Q: The target is a DNA-binding protein from Bacillales: MEYEVVYMKADYEPWWMFEDWEKMVQVRKHFETAEEAKGYLGELKNEFSAKYNYAEERNDCFFAYWSDCERMFCEGCDEDLQIFHGIISLVNGKPASITLINNSNI

The starting minibinder is: NELLERIYYAIRRALNRLRRSDSREEDLEYAIEALNAAAELLEEAGDEEGARRILDRVEDAMDAYAEGRIDKEELRDRIAAQ

Co-folded model of the target and the binder:
């Protein structure tokens, strides 16, 4: 199993995954185990929750964080667009949840 | 390519307007504008059949939204699937 956690910065939420989404990636980390990936995902979510005013999640594998004041003019759009800090968790190259693994503790 | 970039710009602009709008009629107008722009760009590329298929699917999603069968988030999902 290949586990990845991706941070992307774009003028759209990560769950859209438009054709150019990989060009928006800032950090892409690969993990051999779900536990390592879950740990890194948790660290990013904690950091972004403290840093940005709003959050939205979908399918337990797409996470978006933003603040209203962070916008950027898109010349091709001819408008100021909202900037989103997005996190995606991937299993074997496809978006998938990694947070439901082994909640038991000893 | 440049044509695909123009289509993605139009879609991103429509999504931005949908996020700001709390009126279904206004949301439809912005989404229809994006659909027409996307269709024109695909026709310019010479892939008329592909353009029609994408527009038909997105138009069906917009109709479902206007009729209350899906919400804004499901509309966004169906548009992204194109």
């Amino acid at each position: 199993m290949e586990y990845e956690v991706v941070y992307m910065k774009a003028d759209y939420e990560p769950w859209w995954m438009f054709e150019d989404w990989e060009k928006m990636v800032q950090v892409r980390k690969h993990f051999e185990t779900a536990e390592e990936a879950k740990g890194y995902l948790g660290e990013l979510k904690n950091e972004f929750s403290a840093k940005y005013n709003y959050a939205e999640e979908r399918n337990d594998c797409f996470f978006a964080y933003w603040s209203d004041c962070e916008r950027m003019f898109c010349e091709g759009c001819d408008e100021d667009l909202q900037i989103f800090h997005g996190i995606i968790s991937l299993v074997n190259g496809k978006p998938a949840s990694i947070t439901l693994i082994n909640n038991s503790n000893i | 390519n440049e044509l695909l970039e123009r289509i993605y710009y139009a879609i991103r602009r429509a999504l931005n307007r949908l996020r700001r709008s709390d009126s279904r009629e206004e949301d439809l107008e912005y989404a229809i504008e994006a659909l027409n722009a996307a269709a024109e760009l695909l026709e310019e590329a010479g892939d008329e059949e592909g353009a029609r298929r994408i527009l038909d699917r997105v138009e069906d999603a917009m109709d479902a939204y206007a009729e209350g069968r899906i919400d804004k988030e499901e509309l966004r999902d169906r548009i992204a699937a194109q």

A: All structures and binding effects here are predictions, so experiments might show otherwise.

Q: Should Glu73→Phe + Arg76→Lys bind worse than the starting design?

A: Yes, it is predicted to be worse. Neither residue, both in the binder's fourth helix, has a lasting target contact, and the mutant cannot be placed reliably. Contacts leave the loss unexplained.

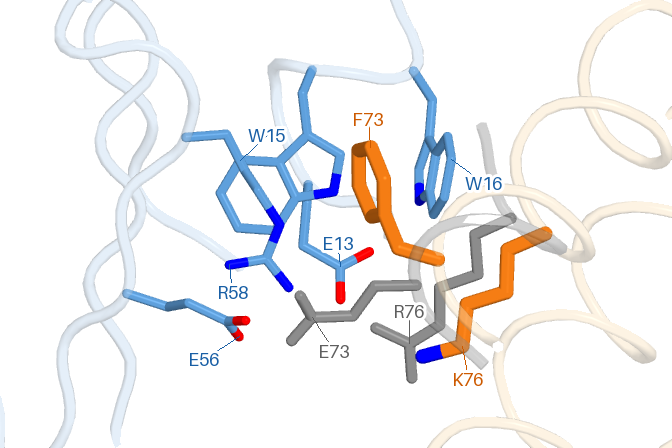
Glu73→Phe + Arg76→Lys with target Trp15, Trp16 and Arg58, showing old side chains in gray, new in orange and target residues in blue. Here and below, any dashes link polar atoms that lie close in one sampled model; the description keeps to bonds found in a majority of the models.

Q: Does Ala39→Glu make the binder less effective?

A: No, more effective in the prediction, and it becomes the reference. This second-helix position goes from no contact to an unpromising like-charge approach to target Glu19. However, the pose shifts: binder Tyr8 gains a hydrogen bond to target Asp20, and binder Ile32 meets target Trp16. These may outweigh binder Arg12 leaving target Tyr12.

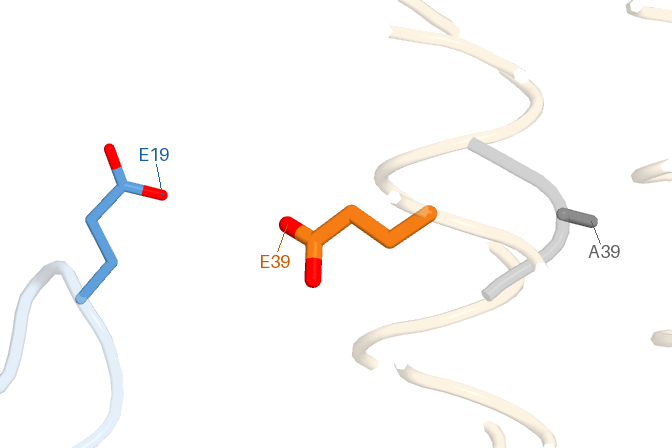
Ala39→Glu near target Glu19, with the old binder overlaid on the new pose.

Q: Is Asp71→Gly a stronger or weaker binder than the reference?

A: Stronger, as modelled, so it is kept. This binder loop position engages the target neither before nor after. Glycine might ease the turn, but contacts offer no explanation.

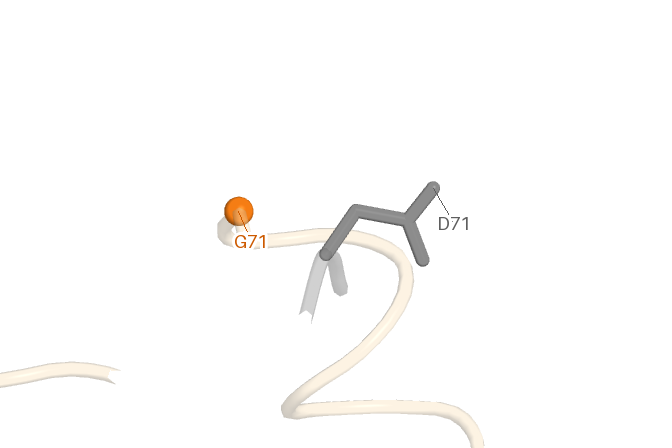
Asp71→Gly, with no target residue close enough to draw.

Q: How does Ile11→Lys compare?

A: It probably matches the reference and is not kept. In the binder's first helix, lysine preserves isoleucine's contact with target Phe18 and adds a salt bridge to target Glu19, without predicted benefit.

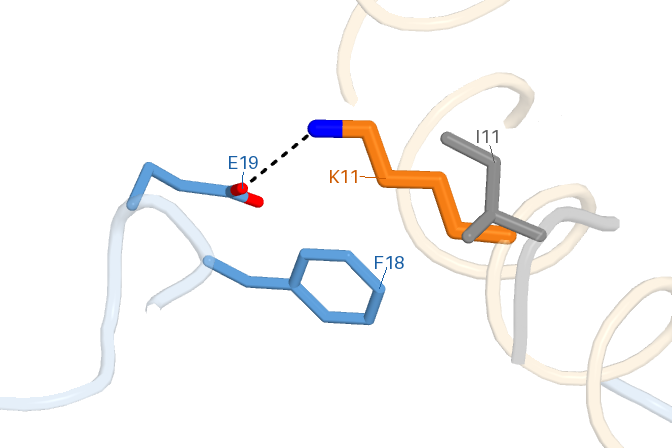
Ile11→Lys beside target Phe18 and Glu19.

Q: Should Tyr8→Leu + Arg13→Gln + Asn16→Asp + Arg19→Lys bind worse?

A: Yes, far worse by prediction, with no dependable pose. In the reference, these first-helix residues reach target Phe18 and Asp20 (Tyr8), Cys77 and Glu79 (Arg13), Glu79 through Gln82 (Asn16), and Glu13 and Phe84 (Arg19). Aspartate would bring negative charge to an acidic patch, though no single replacement can be blamed.

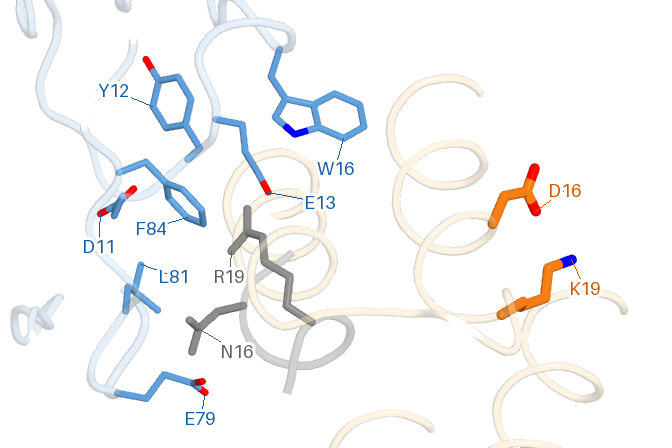
Arg19→Lys and Asn16→Asp overlaid on the earlier pose, near target Glu13, Glu79, Leu81 and Phe84.

Q: Does Glu5→Arg make the binder less effective?

A: Yes, much less in the prediction. Glu5, early in the first helix, makes no sustained target contact, yet the mutant has no reliable placement. The contacts do not say why.

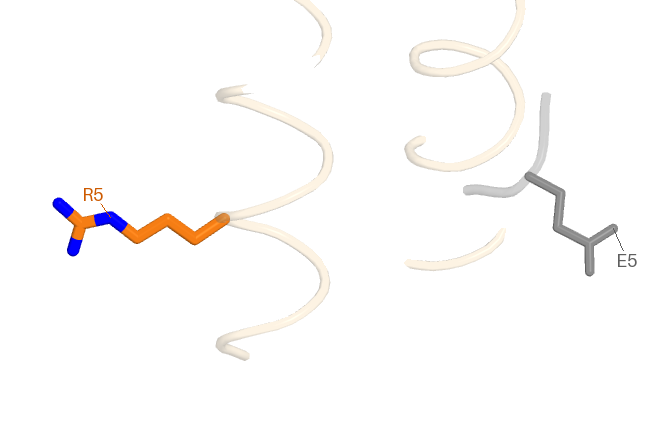
Glu5→Arg overlaid on the earlier pose, with no target residue close enough to draw.

Q: Is Arg20→Lys + Glu25→Arg stronger or weaker?

A: Much weaker, as modelled. Lys20, in the first helix, escapes a like-charge approach to target Arg71. But second-helix position 25 trades its salt bridge with target Arg58 for likely repulsion, and binder Tyr8 loses target Phe18. The charge reversal is a plausible but unisolated cause.

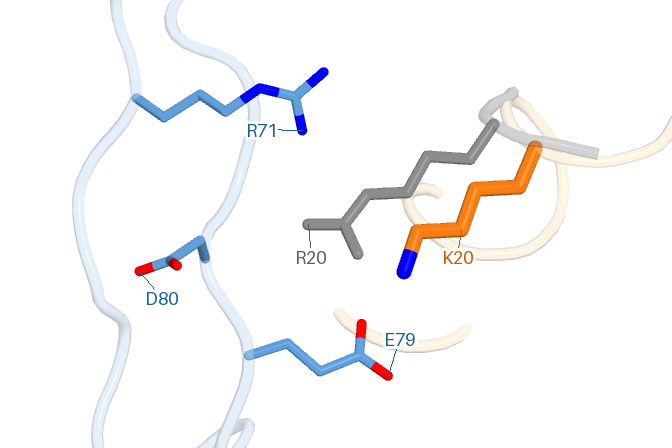
Arg20→Lys with target Arg71, Glu79 and Asp80.

Q: How does Tyr8→Gln compare?

A: It probably underperforms the reference by a wide margin. The binder's tyrosine rests against target Phe18 and hydrogen-bonds to Asp20. Glutamine keeps neither contact, suggesting that the ring and hydroxyl matter in this design.

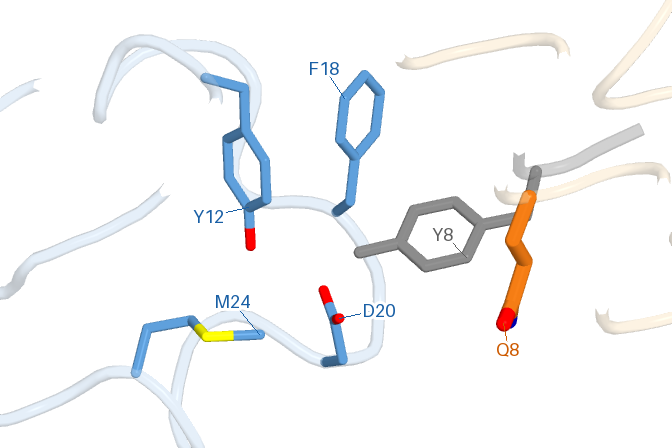
Tyr8→Gln with target Phe18 and Asp20.

Q: Should Tyr8→Trp + Glu25→Phe bind worse?

A: Yes, it is expected to be far worse. Tryptophan still touches target Phe18 and Asp20 but loses the hydrogen bond, while phenylalanine gives up the salt bridge to target Arg58. Either loss could matter, despite added contacts from binder Arg12.

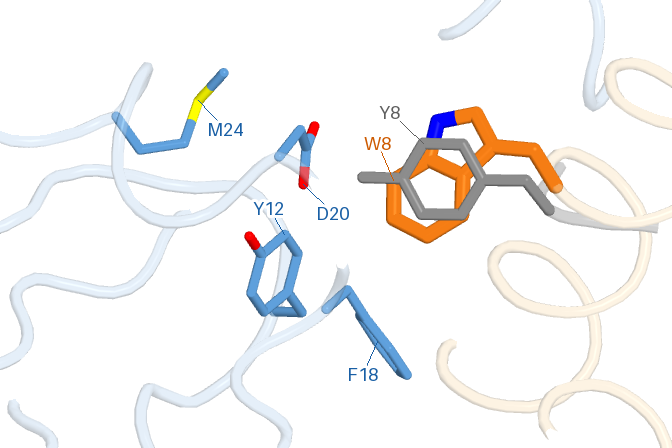
Tyr8→Trp with target Phe18 and Asp20.

Q: Does Arg17→Lys + Arg19→Ile + Arg20→Met + Glu25→Asp make the binder less effective?

A: Yes, far less by prediction, and its placement is uncertain. Binder Arg17, Arg19 and Glu25 form salt bridges with target Glu79, Glu13 and Arg58, respectively. Shortening or neutralizing them together may cost more than removing Arg20's positive charge near target Arg71 saves.

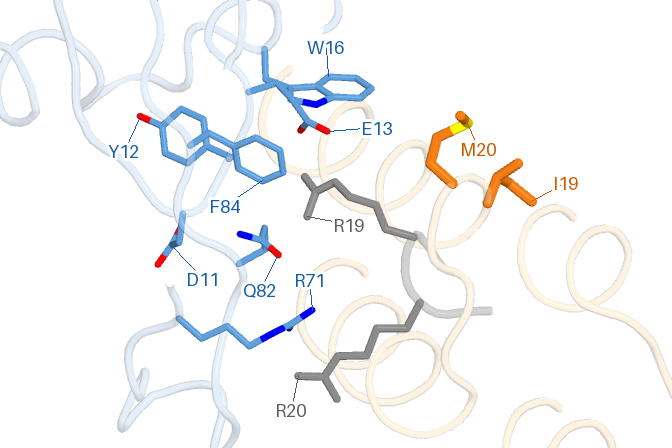
Arg19→Ile and Arg20→Met overlaid on the earlier pose, near target Glu13, Arg71 and Phe84.

Q: Is Leu15→Ala + Arg17→Lys + Arg19→Thr + Glu25→Arg stronger or weaker?

A: Much weaker, as computed. First-helix Ala15 still touches target Trp16 and Phe18, with less bulk, and Lys17 still pairs with target Glu79. Thr19 trades the salt bridge to target Glu13 for a hydrogen bond, and Phe84 for Trp66. Arg25 pairs with target Glu56 but faces Arg58. Binder Asn16 also loses hydrogen bonds, so the cost may be shared.

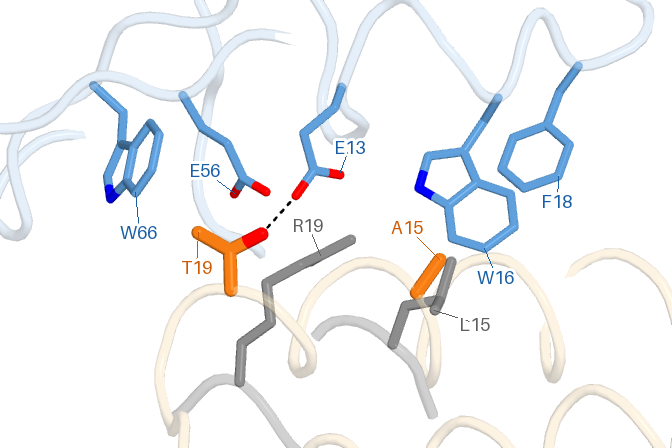
Arg19→Thr and Leu15→Ala near target Glu13, Trp16, Phe18 and Trp66, with the old binder overlaid on the new pose.

Q: How does Arg13→Lys compare?

A: It probably underperforms the reference. Lysine stays against target Glu79 but loses arginine's contact with Cys77, including a backbone hydrogen bond. Charge alone seems insufficient without arginine's reach and hydrogen-bonding group.

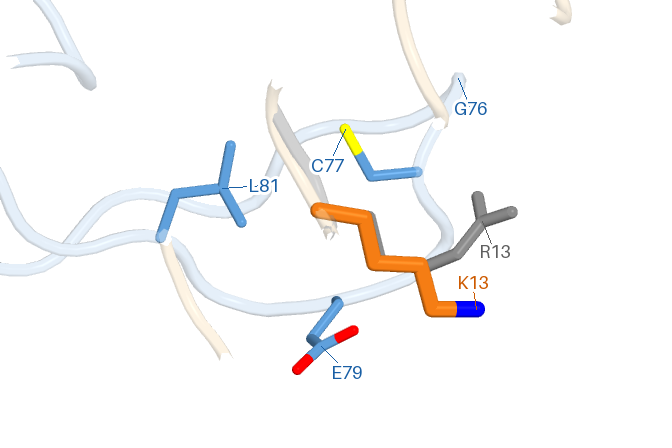
Arg13→Lys beside target Cys77 and Glu79.

Q: Should Tyr8→Arg bind worse?

A: Yes, far worse in the prediction. Arginine only grazes target Glu19 and gives up tyrosine's contacts with Phe18 and Asp20. Positive charge apparently cannot replace that fit, even among acidic neighbours.

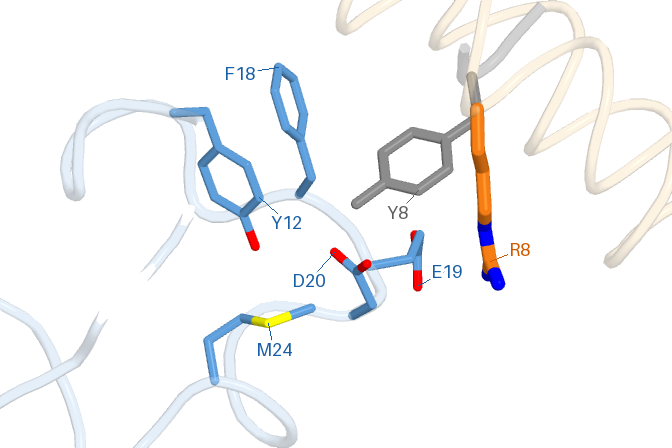
Tyr8→Arg with target Phe18, Glu19 and Asp20.

Q: Does Ile7→Leu + Ile11→Lys + Leu28→Lys + Glu43→Arg make the binder less effective?

A: No, it is modelled as more effective and becomes the reference. Second-helix Lys28 lies against target Trp16, which leucine only brushed, and Lys11 keeps target Phe18. Positions 7 and 43, in the first and second helices, make no lasting contact before or after. Binder Glu29 gains target Trp16, while binder Arg12 and Ile32 gain Phe18. Fuller coverage of these rings may help, but no single replacement earns the credit.

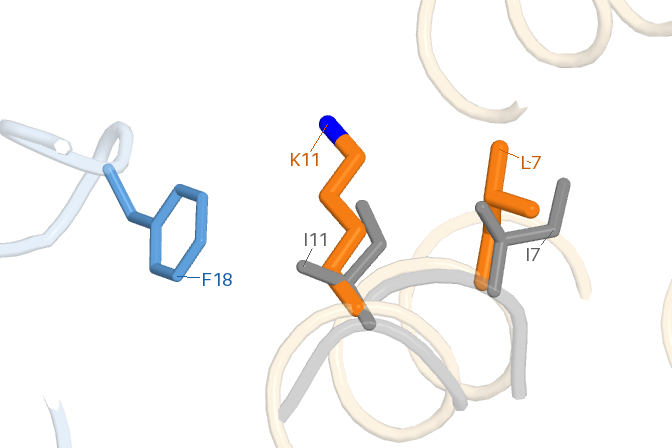
Ile11→Lys and Ile7→Leu with target Phe18.

Q: Is Arg12→Tyr stronger or weaker?

A: Much weaker by prediction, without a trustworthy pose. This first-helix arginine forms a salt bridge with target Asp11 and leans on Phe18. Tyrosine offers a ring but cannot supply the charge.

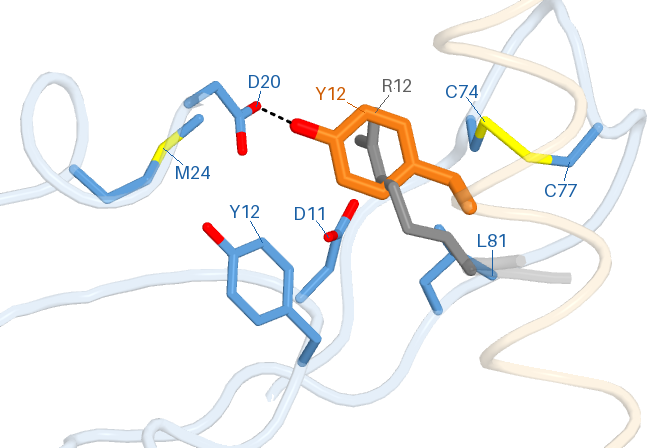
Arg12→Tyr near target Asp11 and Tyr12.

Q: How does Arg12→Glu compare?

A: It probably falls far below the reference, again with no reliable placement. Glutamate would put negative charge beside target Asp11. Since neutral tyrosine also fares badly, losing arginine's interactions may be enough without any repulsion.

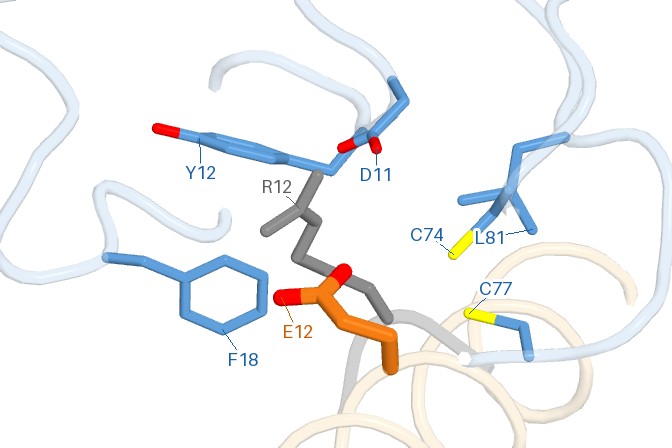
Arg12→Glu near target Asp11 and Phe18.

Q: Should Tyr8→Gln + Ala10→Leu bind worse?

A: No, it is predicted to bind better and is kept. Gln8 gives up target Phe18 and Asp20 and only skims Glu19. First-helix position 10 has no lasting contact either way, while binder Arg13 regains its hydrogen bond to the backbone of target Cys77. Tyr8→Gln alone does badly in the earlier reference, so Leu10 or the replacements adopted since may make tyrosine dispensable. Contacts cannot settle which.

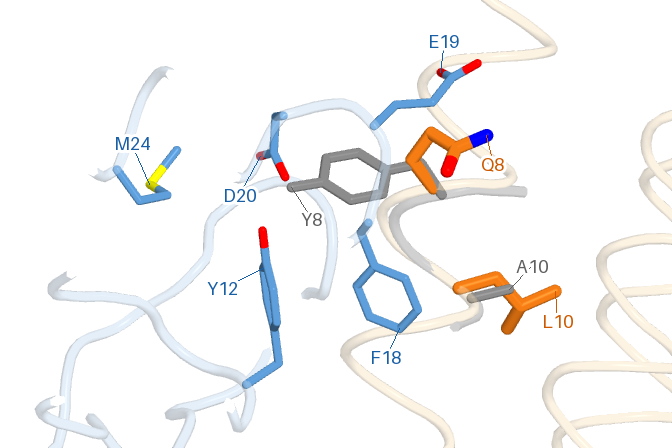
Tyr8→Gln + Ala10→Leu with target Phe18, Glu19 and Asp20.

Q: Does Arg12→Phe + Arg13→Lys + Leu15→Arg + Glu29→Ser make the binder less effective?

A: Yes, far less as modelled, with no dependable pose. The replaced residues engage target Asp11, Cys77, Glu79, Trp16 and Phe18. The result fits the earlier losses at binder positions 12 and 13, though putting charge at 15 or shortening 29 beside Trp16 could contribute.

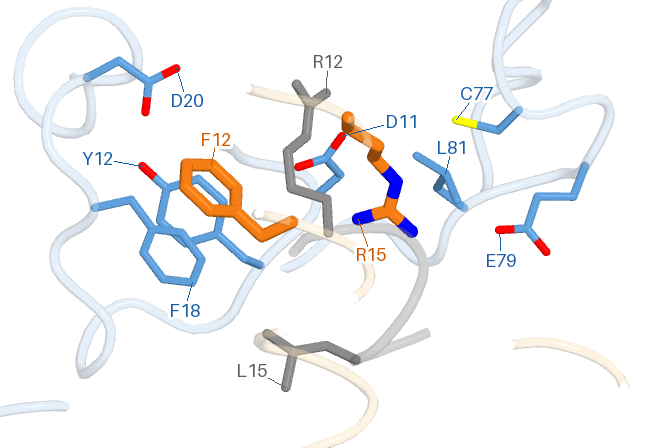
Arg12→Phe and Leu15→Arg near target Asp11 and Phe18.

Q: Which design is best overall?

A: The one carrying Ile7→Leu + Tyr8→Gln + Ala10→Leu + Ile11→Lys + Leu28→Lys + Ala39→Glu + Glu43→Arg + Asp71→Gly. It is predicted to bind far better than the start, with a confidently modelled interface.

Its sequence is: NELLERLQYLKRRALNRLRRSDSREEDKEYAIEALNAAEELLREAGDEEGARRILDRVEDAMDAYAEGRIGKEELRDRIAAQ

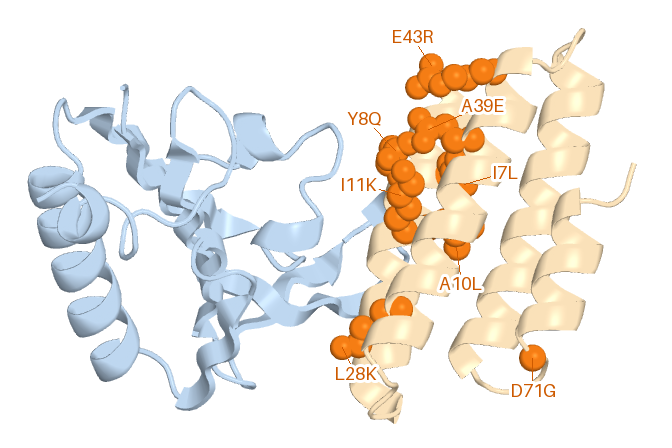
The final complex, with the target pale blue, the binder pale orange and side chains that differ from the start as orange spheres.

Q: What does this target want from a binder?

A: The predictions favor a first helix that presents arginines to the target's acidic residues. The clearest cases are binder Arg12, pairing with target Asp11, and Arg13, reaching target Glu79 and the Cys77 backbone. Binder Arg17 and Arg20 also pair with target Glu79, Arg19 with Glu13, and second-helix Glu25 with Arg58, while binder Asn16 hydrogen-bonds along the target's Glu79 to Gln82 strand. These five are changed only in combinations, so their individual importance is less certain.

The predictions also favor covering target Trp16 and Phe18 with hydrophobic or long side chains, here binder Lys11, Leu15, Lys28, Glu29 and Ile32. Binder Tyr9, never varied, covers target Cys74 to Cys77. In the final model, binder Arg43 pairs with target Glu19.

They disfavor replacing binder Arg12, shortening Arg13 to lysine and, more tentatively, changing Glu25. Replacing Tyr8 is costly except in one later combination, and even positions without target contacts, such as binder Glu5, cannot be assumed free to change.